# Minibinder variants against Helicobacter molybdopterin-guanine dinucleotide biosynthesis protein B

The target was molybdopterin-guanine dinucleotide biosynthesis protein B from Helicobacter.

Target sequence: MPKIVAFSGKSNSGKTTLICAIAEILRAEGKRVAIIKHDPKDKAEFDTQGKKDGKDSYKFSCVAQHVAVISPKKSVIFGFCDDRTPSTESISAYELREFHRALEFFNECDYIFIEGLKSLPYKRIIVARQELDRQYISYGIAIAMDLALQERVDKDMLGGLEILDLNNPREIIDFINKEC

Starting binder sequence: GLFVMLVMPPSDDPEVQKLIGKMMEIIQELIEMFENGEMDTPEFREKFIELMDTFDELEKLLPHAMLFIDMN

In silico complex, binder last:
């Protein structure tokens, strides 16, 4: 069974760089690693309130299937039919369905790293580089911080989270192997 | 092998098509590096990060898009 670990943090916090560094080390050790990425931002365009009039600008009727063979053995791109649940607080039924399909597809991996999907109950490492966004603290079992940020943060506001060095991927791998 | 799956709603937006095209070019370069045994190189890592950054731009246009990668 794969170790499944999620990563969350502010945009440009180094999540992708960390995941890539960890995956590189693990693959060099012969481990099979999969990555799931879904971390949309609330970039927010609240200026055009008329769009809330239900003109179905978010409607998906049926998703066209996109297929790209990237390796002769296993590369495919899909589009899927989506339900029209526009909730901002929960993963949509479409997204959840595709996530679970991916888990079944990756069931032979040693590790599955999730960038995003904050609403799901996976063990989660918070990533912070330039500043700590306190909204993420409650989602994690640990926080990977740049050394400069560690010197500026009040340790008491971290609530007892284990602190990891964002620039030491081996330490983070060791944490994952021990705690996940 | 290297496996990449992009899950997205259909779109005819020219900017989405440009980003998909860019992602496919990056994926092709990653496949070539993989086949040449160059997966543990700085060049592979940089190209892989470029793929992820390009997907971030795509996700701004298609917030329901998801990316799945198997590197083995």

All structures and binding effects described here were predicted by computation, and none was measured.

## 1. I27→R

Binder I27, in the first helix, had no consistent target contact. With I27→R included, the binder was predicted to underperform the starting design, which remained the working design. The variant could not be placed reliably on the target. A charge here may have disturbed hydrophobic packing around the helix.

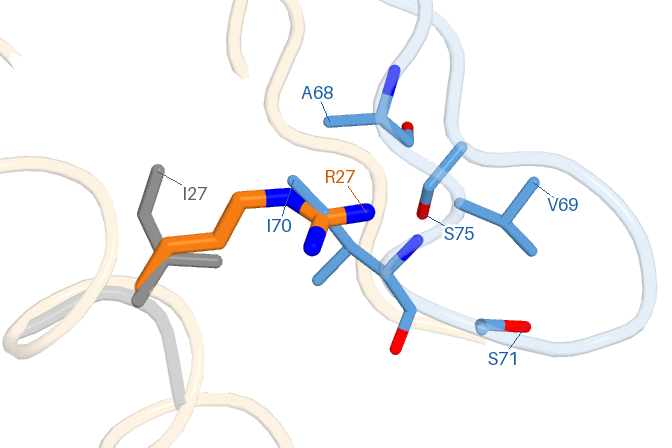
I27→R overlaid on the earlier pose near target A68, V69, I70 and S71, with the old side chain gray, the new one orange and target residues blue. The close-ups each come from a single predicted structure, whose polar contacts are dashed; the discussion ignores those that don't recur across predictions.

## 2. F3→K

This step examined F3→K in the binder's first strand, where the ring lay against target S75, V76, F105 and F106. Predicted binding was diminished, and no dependable pose emerged. Lysine was probably a poor substitute for an aromatic ring on this largely nonpolar patch.

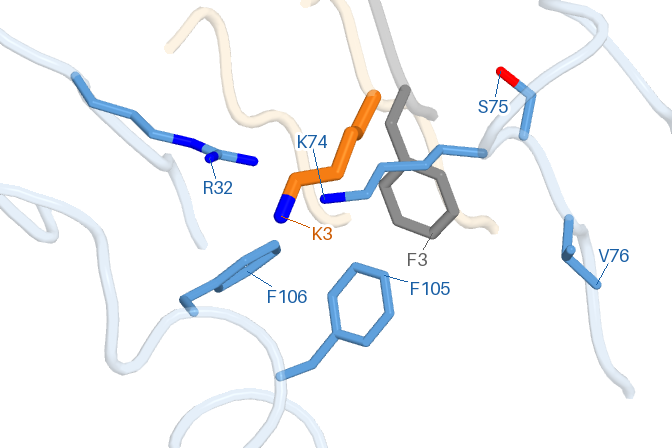
F3→K overlaid on the earlier pose, with target S75, V76, F105 and F106.

## 3. D70→P

Binder D70, in the second strand, rested against target F106. Against the working design, D70→P likely lost on predicted binding, and its placement was uncertain. Proline restricts the backbone and lacks an amide hydrogen, so it may have distorted the strand where binder I69 and M71 paired with the target.

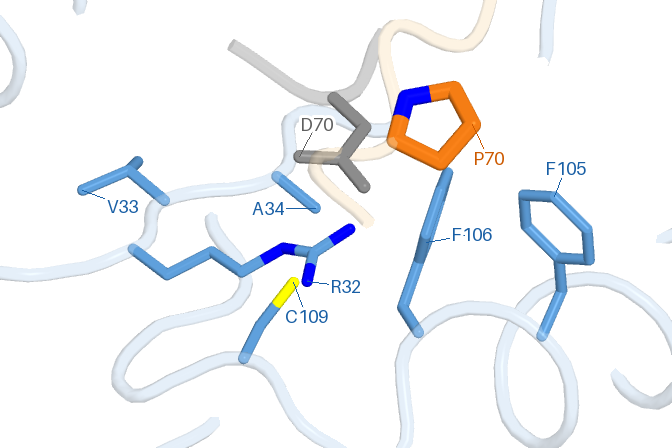
D70→P overlaid on the earlier pose, with target V33, A34 and F106.

## 4. A65→L

Binder A65, in the loop before the second strand, hydrogen-bonded through its backbone to target H38. For the A65→L variant, predicted affinity fell relative to the working design. The model gave no trustworthy contacts, but leucine may have been too bulky for this loop.

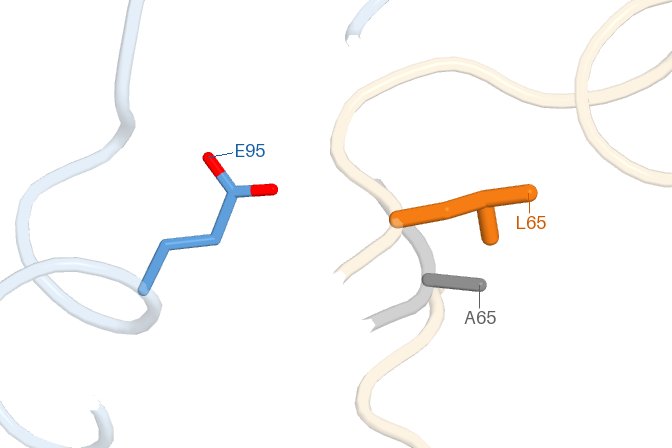
A65→L beside target E95.

## 5. I27→S

I27→S put a small polar residue at a first-helix position that lacked regular target contact. Versus the working design, the variant was predicted to be the weaker binder, with an unresolved pose. Serine and arginine both fared poorly here, suggesting that isoleucine's nonpolar bulk mattered.

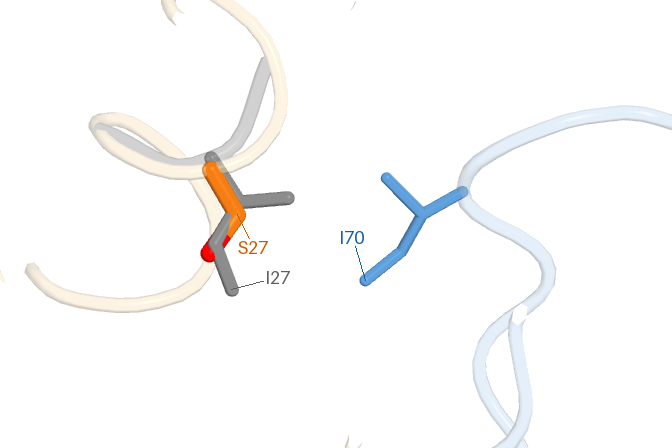
I27→S overlaid on the earlier pose near target I70.

## 6. L67→Q

Binder L67, in the second strand, shared a backbone hydrogen bond with target K37. As long as it carried L67→Q, the binder was expected to trail the working design. Its position on the target was unclear. Glutamine can make the same backbone bond, so the cost probably came from losing a hydrophobic side chain that steadied the strand.

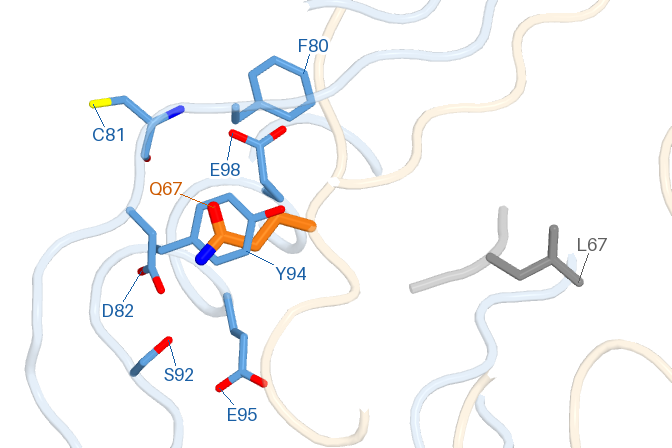
L67→Q overlaid on the earlier pose, with target F80, Y94, E95 and E98.

## 7. V7→I and M71→Y

Here V7→I and M71→Y were examined together. Binder V7, in the first strand, touched target F80, Y94 and E98. Binder M71, in the second, touched target R27 and made backbone hydrogen bonds to R27 and V33. The pair diminished predicted binding and left the pose in doubt. Either larger side chain could have caused crowding, and their effects could not be separated.

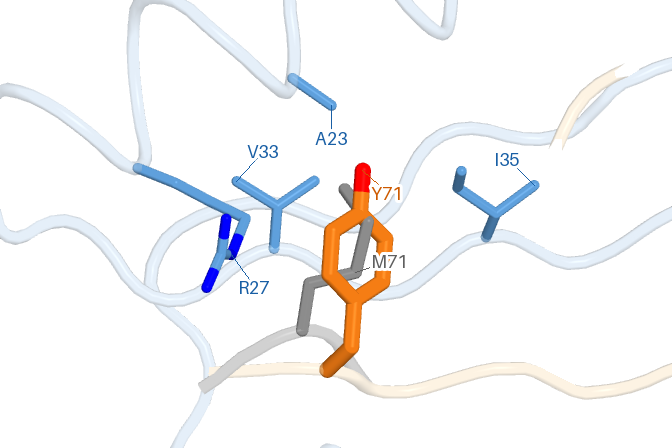
M71→Y with target A23, R27, V33 and I35.

## 8. M24→Q

Binder M24, in the first helix, only grazed target A68. Against the working design, M24→Q likely lost on modelled binding, and no reliable complex resulted. So faint a contact did not explain the loss, though a polar amide may have upset local hydrophobic packing.

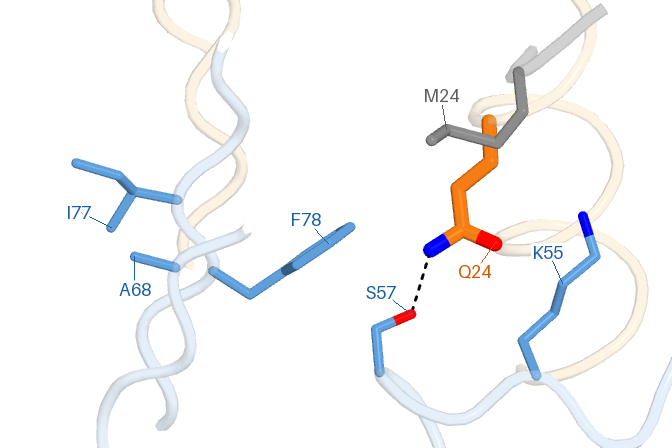
M24→Q with target A68, I77 and F78.

## 9. F48→L

Binder F48, in the second helix, pressed against target C20 and I35. For the F48→L variant, predicted affinity rose, and it became the working design.

Leucine kept only the contact with target C20, and binder F3 lost target S75. However, binder R45 now leaned on target C20 and E24, and the backbone of binder M39 hydrogen-bonded to target R27. The smaller side chain may have let the second helix settle closer to the target helix.

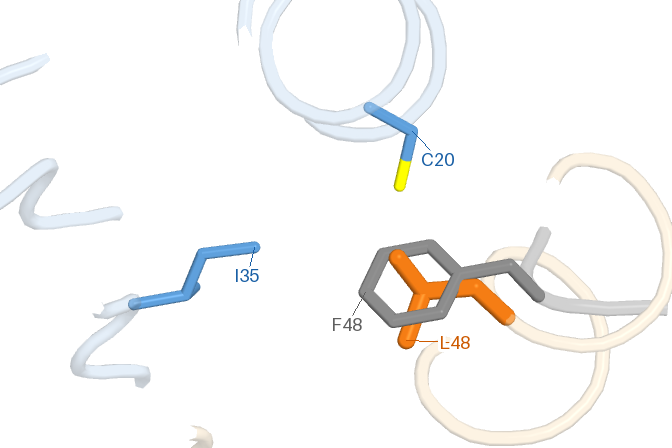
F48→L with target C20 and I35.

## 10. D70→A

D70→A removed the second-strand carboxylate that lay against target F106. Versus the working design, the variant was predicted to be a far stronger binder, and the swap was carried forward.

Alanine still touched target F106, and binder F68 gained contact with target E98. A methyl group probably suited the aromatic surface better than a charge, which is costly to shield from water. Unlike proline, alanine also preserved an ordinary backbone.

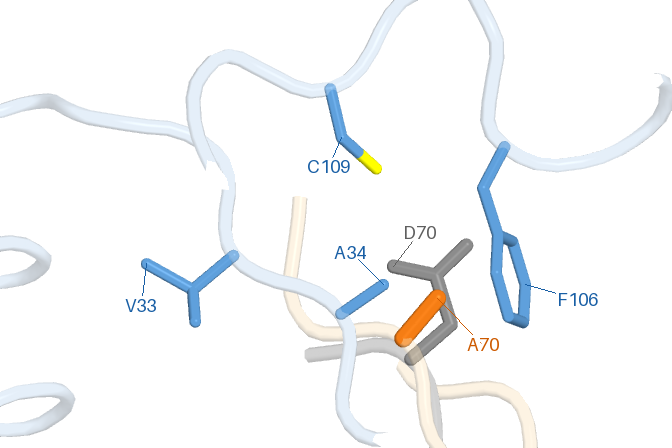
D70→A with target V33, A34, F106 and C109.

## 11. E35→W

Binder E35, in the first helix, touched target P72. With E35→W included, the binder was predicted to fall far short of the working design. Tryptophan found no lasting target contact, and binder F68 lost target E98. The large ring may have fitted poorly beside this target loop, whose lysines could also have favored an acidic neighbor.

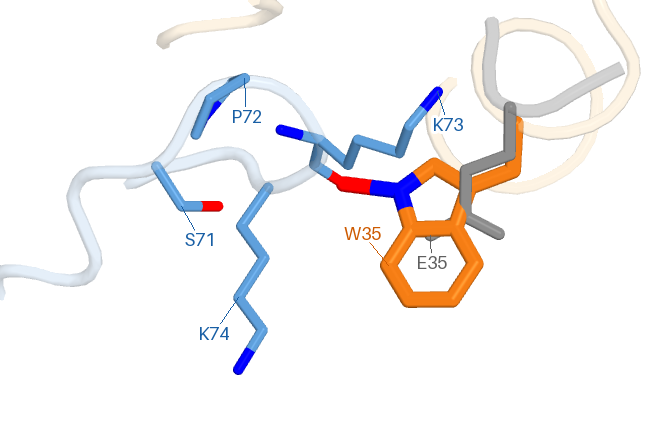
E35→W with target S71, P72, K73 and K74.

## 12. L2→G and M52→R

This step examined L2→G with M52→R. Binder L2, in the first strand, brushed target K73, K74 and S75, while binder M52, in the second helix, sat against target T16, I35 and K37. Predicted binding was greatly diminished, with no credible pose. Arginine may have been repelled by target K37, or glycine may have loosened the strand, but neither swap was tested alone.

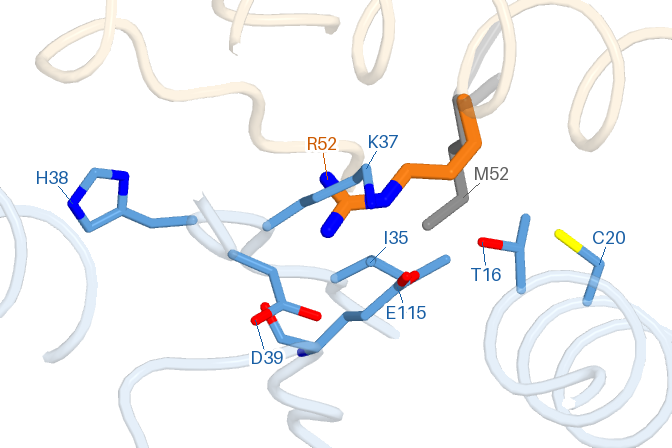
M52→R overlaid on the earlier pose, with target T16, I35 and K37.

## 13. I27→Y and F68→L

Binder I27 still had no regular target partner, whereas binder F68, in the second strand, nestled among target I36, E98, A102 and F106. Against the working design, I27→Y with F68→L likely lost heavily on predicted binding. The new contacts were unresolved. Leucine may have underfilled the ring's site, and tyrosine may have been too large or polar for the first helix.

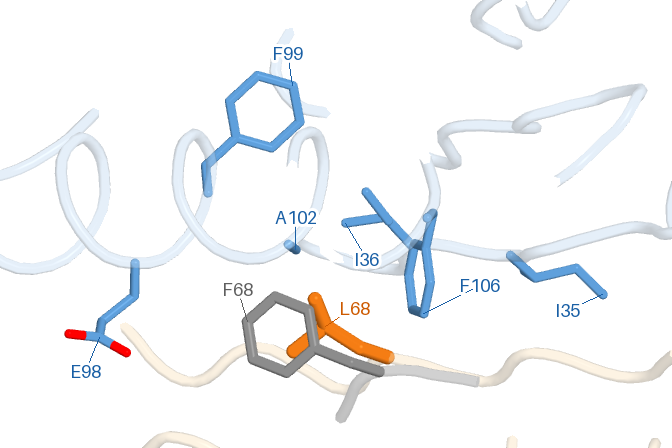
F68→L with target I36, E98, A102 and F106.

## 14. F34→A and K60→D

Binder F34, in the first helix, touched target K73, and binder K60, in the second, had no persistent target contact. For the variant with F34→A and K60→D, predicted affinity rose, and both swaps entered the working design.

Binder A34 made no stable target contact, but D60 formed a salt bridge with target K41. Binder L2 and V4 gained backbone hydrogen bonds to target S71 and V69, respectively, and binder F3 reached target I70. The charge reversal plausibly suited the nearby lysine, while removing the ring may have made room for strand pairing. Neither swap could be credited alone.

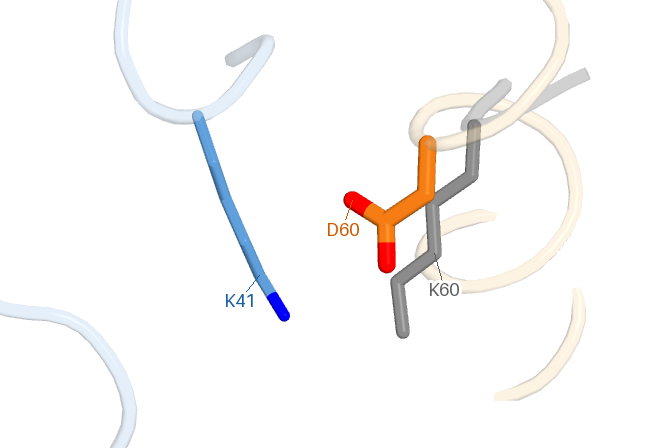
K60→D with target K41.

## 15. L48→Y

Binder L48, in the second helix, rested on target C20. Versus the working design, the L48→Y variant was predicted to be a much weaker binder.

Tyrosine reached target T16, C20 and I35, and target R27 gained packing from binder M39 and a salt bridge from binder D40. Yet binder L2 and L6 lost their backbone bonds to target S71 and V67, and binder M5 left target A68. As with phenylalanine, a ring here seemed to seat the binder less well than leucine, despite touching more locally.

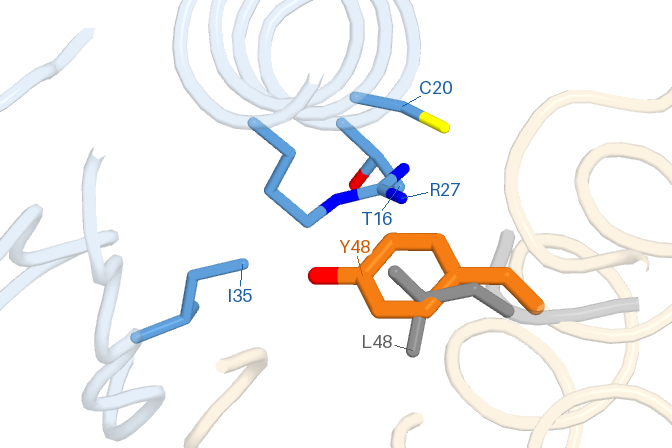
L48→Y with target T16, C20, R27 and I35.

## 16. P10→I and E59→F

Binder P10, in a loop, touched target V63. Binder E59, in the second helix, hydrogen-bonded to target H38 and the D39 backbone and lay against D39 and P40. With P10→I and E59→F included, the binder was expected to underperform the working design by a wide margin.

Isoleucine met target C62 and F80, and phenylalanine touched target H38, D39 and P40 without hydrogen bonding. The binder shifted, its first strand pairing with target K73, S75 and I77 instead of V69 and S71. Losing either the polar anchor or proline's rigidity could have allowed this.

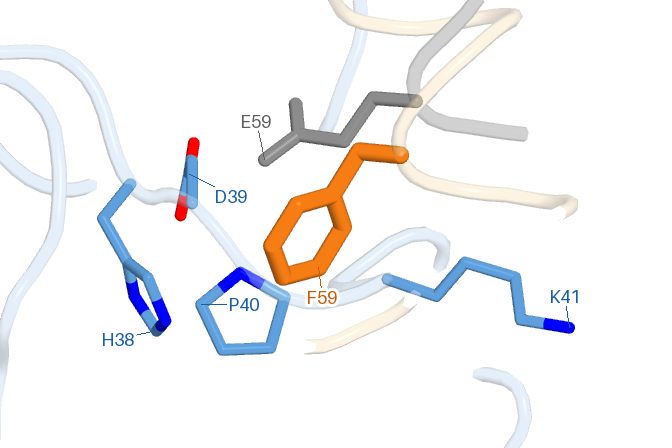
E59→F with target H38, D39, P40 and K41.

## 17. V4→R and E59→I

Here V4→R and E59→I were examined. Binder V4, in the first strand, paired with the backbone of target V69, and binder E59 held target H38, D39 and P40. Predicted binding was sharply diminished, and the arrangement was uncertain. Isoleucine could not replace glutamate's hydrogen bonds, a possible cause shared with step 16, but arginine may also have disrupted the strand.

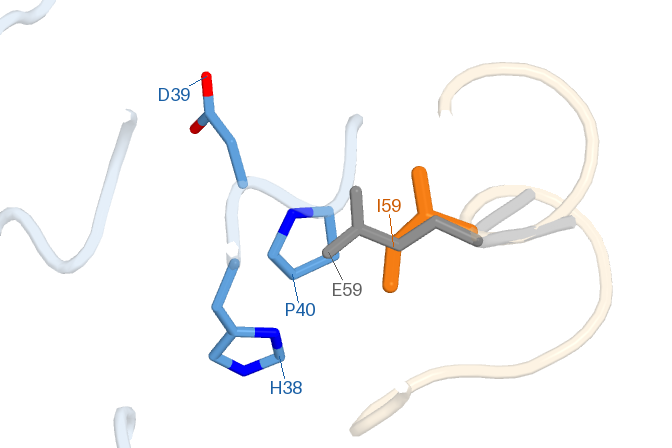
E59→I overlaid on the earlier pose, with target H38, D39 and P40.

## 18. D40→E

Binder D40, in the loop between the helices, touched target A28. Against the working design, D40→E likely tied on predicted binding, and it was not kept. Glutamate reached target R27 as well as A28, but extra length with the same charge apparently added little.

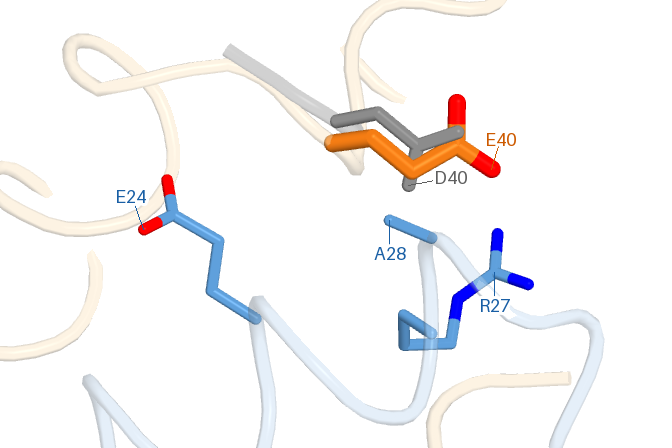
D40→E with target E24, R27 and A28.

## The final design and what the target favored

The best design carried F34→A, F48→L, K60→D and D70→A. It was predicted to bind far better than the start, and its interface was modelled with confidence.

Final binder sequence: GLFVMLVMPPSDDPEVQKLIGKMMEIIQELIEMAENGEMDTPEFREKLIELMDTFDELEDLLPHAMLFIAMN

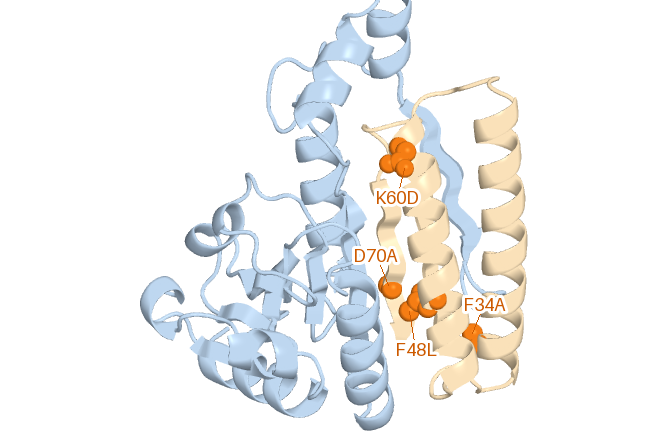
The final complex, with the target pale blue, the binder pale orange and side chains that differ from the start as orange spheres.

The predictions favored a binder that paired both strands with the target's backbone. Binder L2, V4, L6 and M8 bonded to target S71, V69, V67 and Q65, while binder L67, I69 and M71 bonded to target K37, I35 and V33. Around target F106, they favored nonpolar binder side chains: phenylalanine at 3, alanine at 70 and probably phenylalanine at 68, which was changed only in a pair.

On the binder's second helix, leucine at 48 suited target C20 better than either aromatic ring. The best model also placed binder M52 against target I35, binder R45, D56 and D60 in salt bridges with target E24, K37 and K41, and binder E59 in hydrogen bonds with target H38 and D39. Support for binder positions 52, 59 and 60 came from paired swaps, and 45 and 56 were never varied.

The predictions also favored keeping binder M24, I27 and L67 hydrophobic, and in the final model the first two touched target V67 and V69. They disfavored lysine at binder position 3, aspartate or proline at 70, and added bulk at 35, 48 or 65, where extra local contact, if any, did not make up for the apparent cost to the overall fit.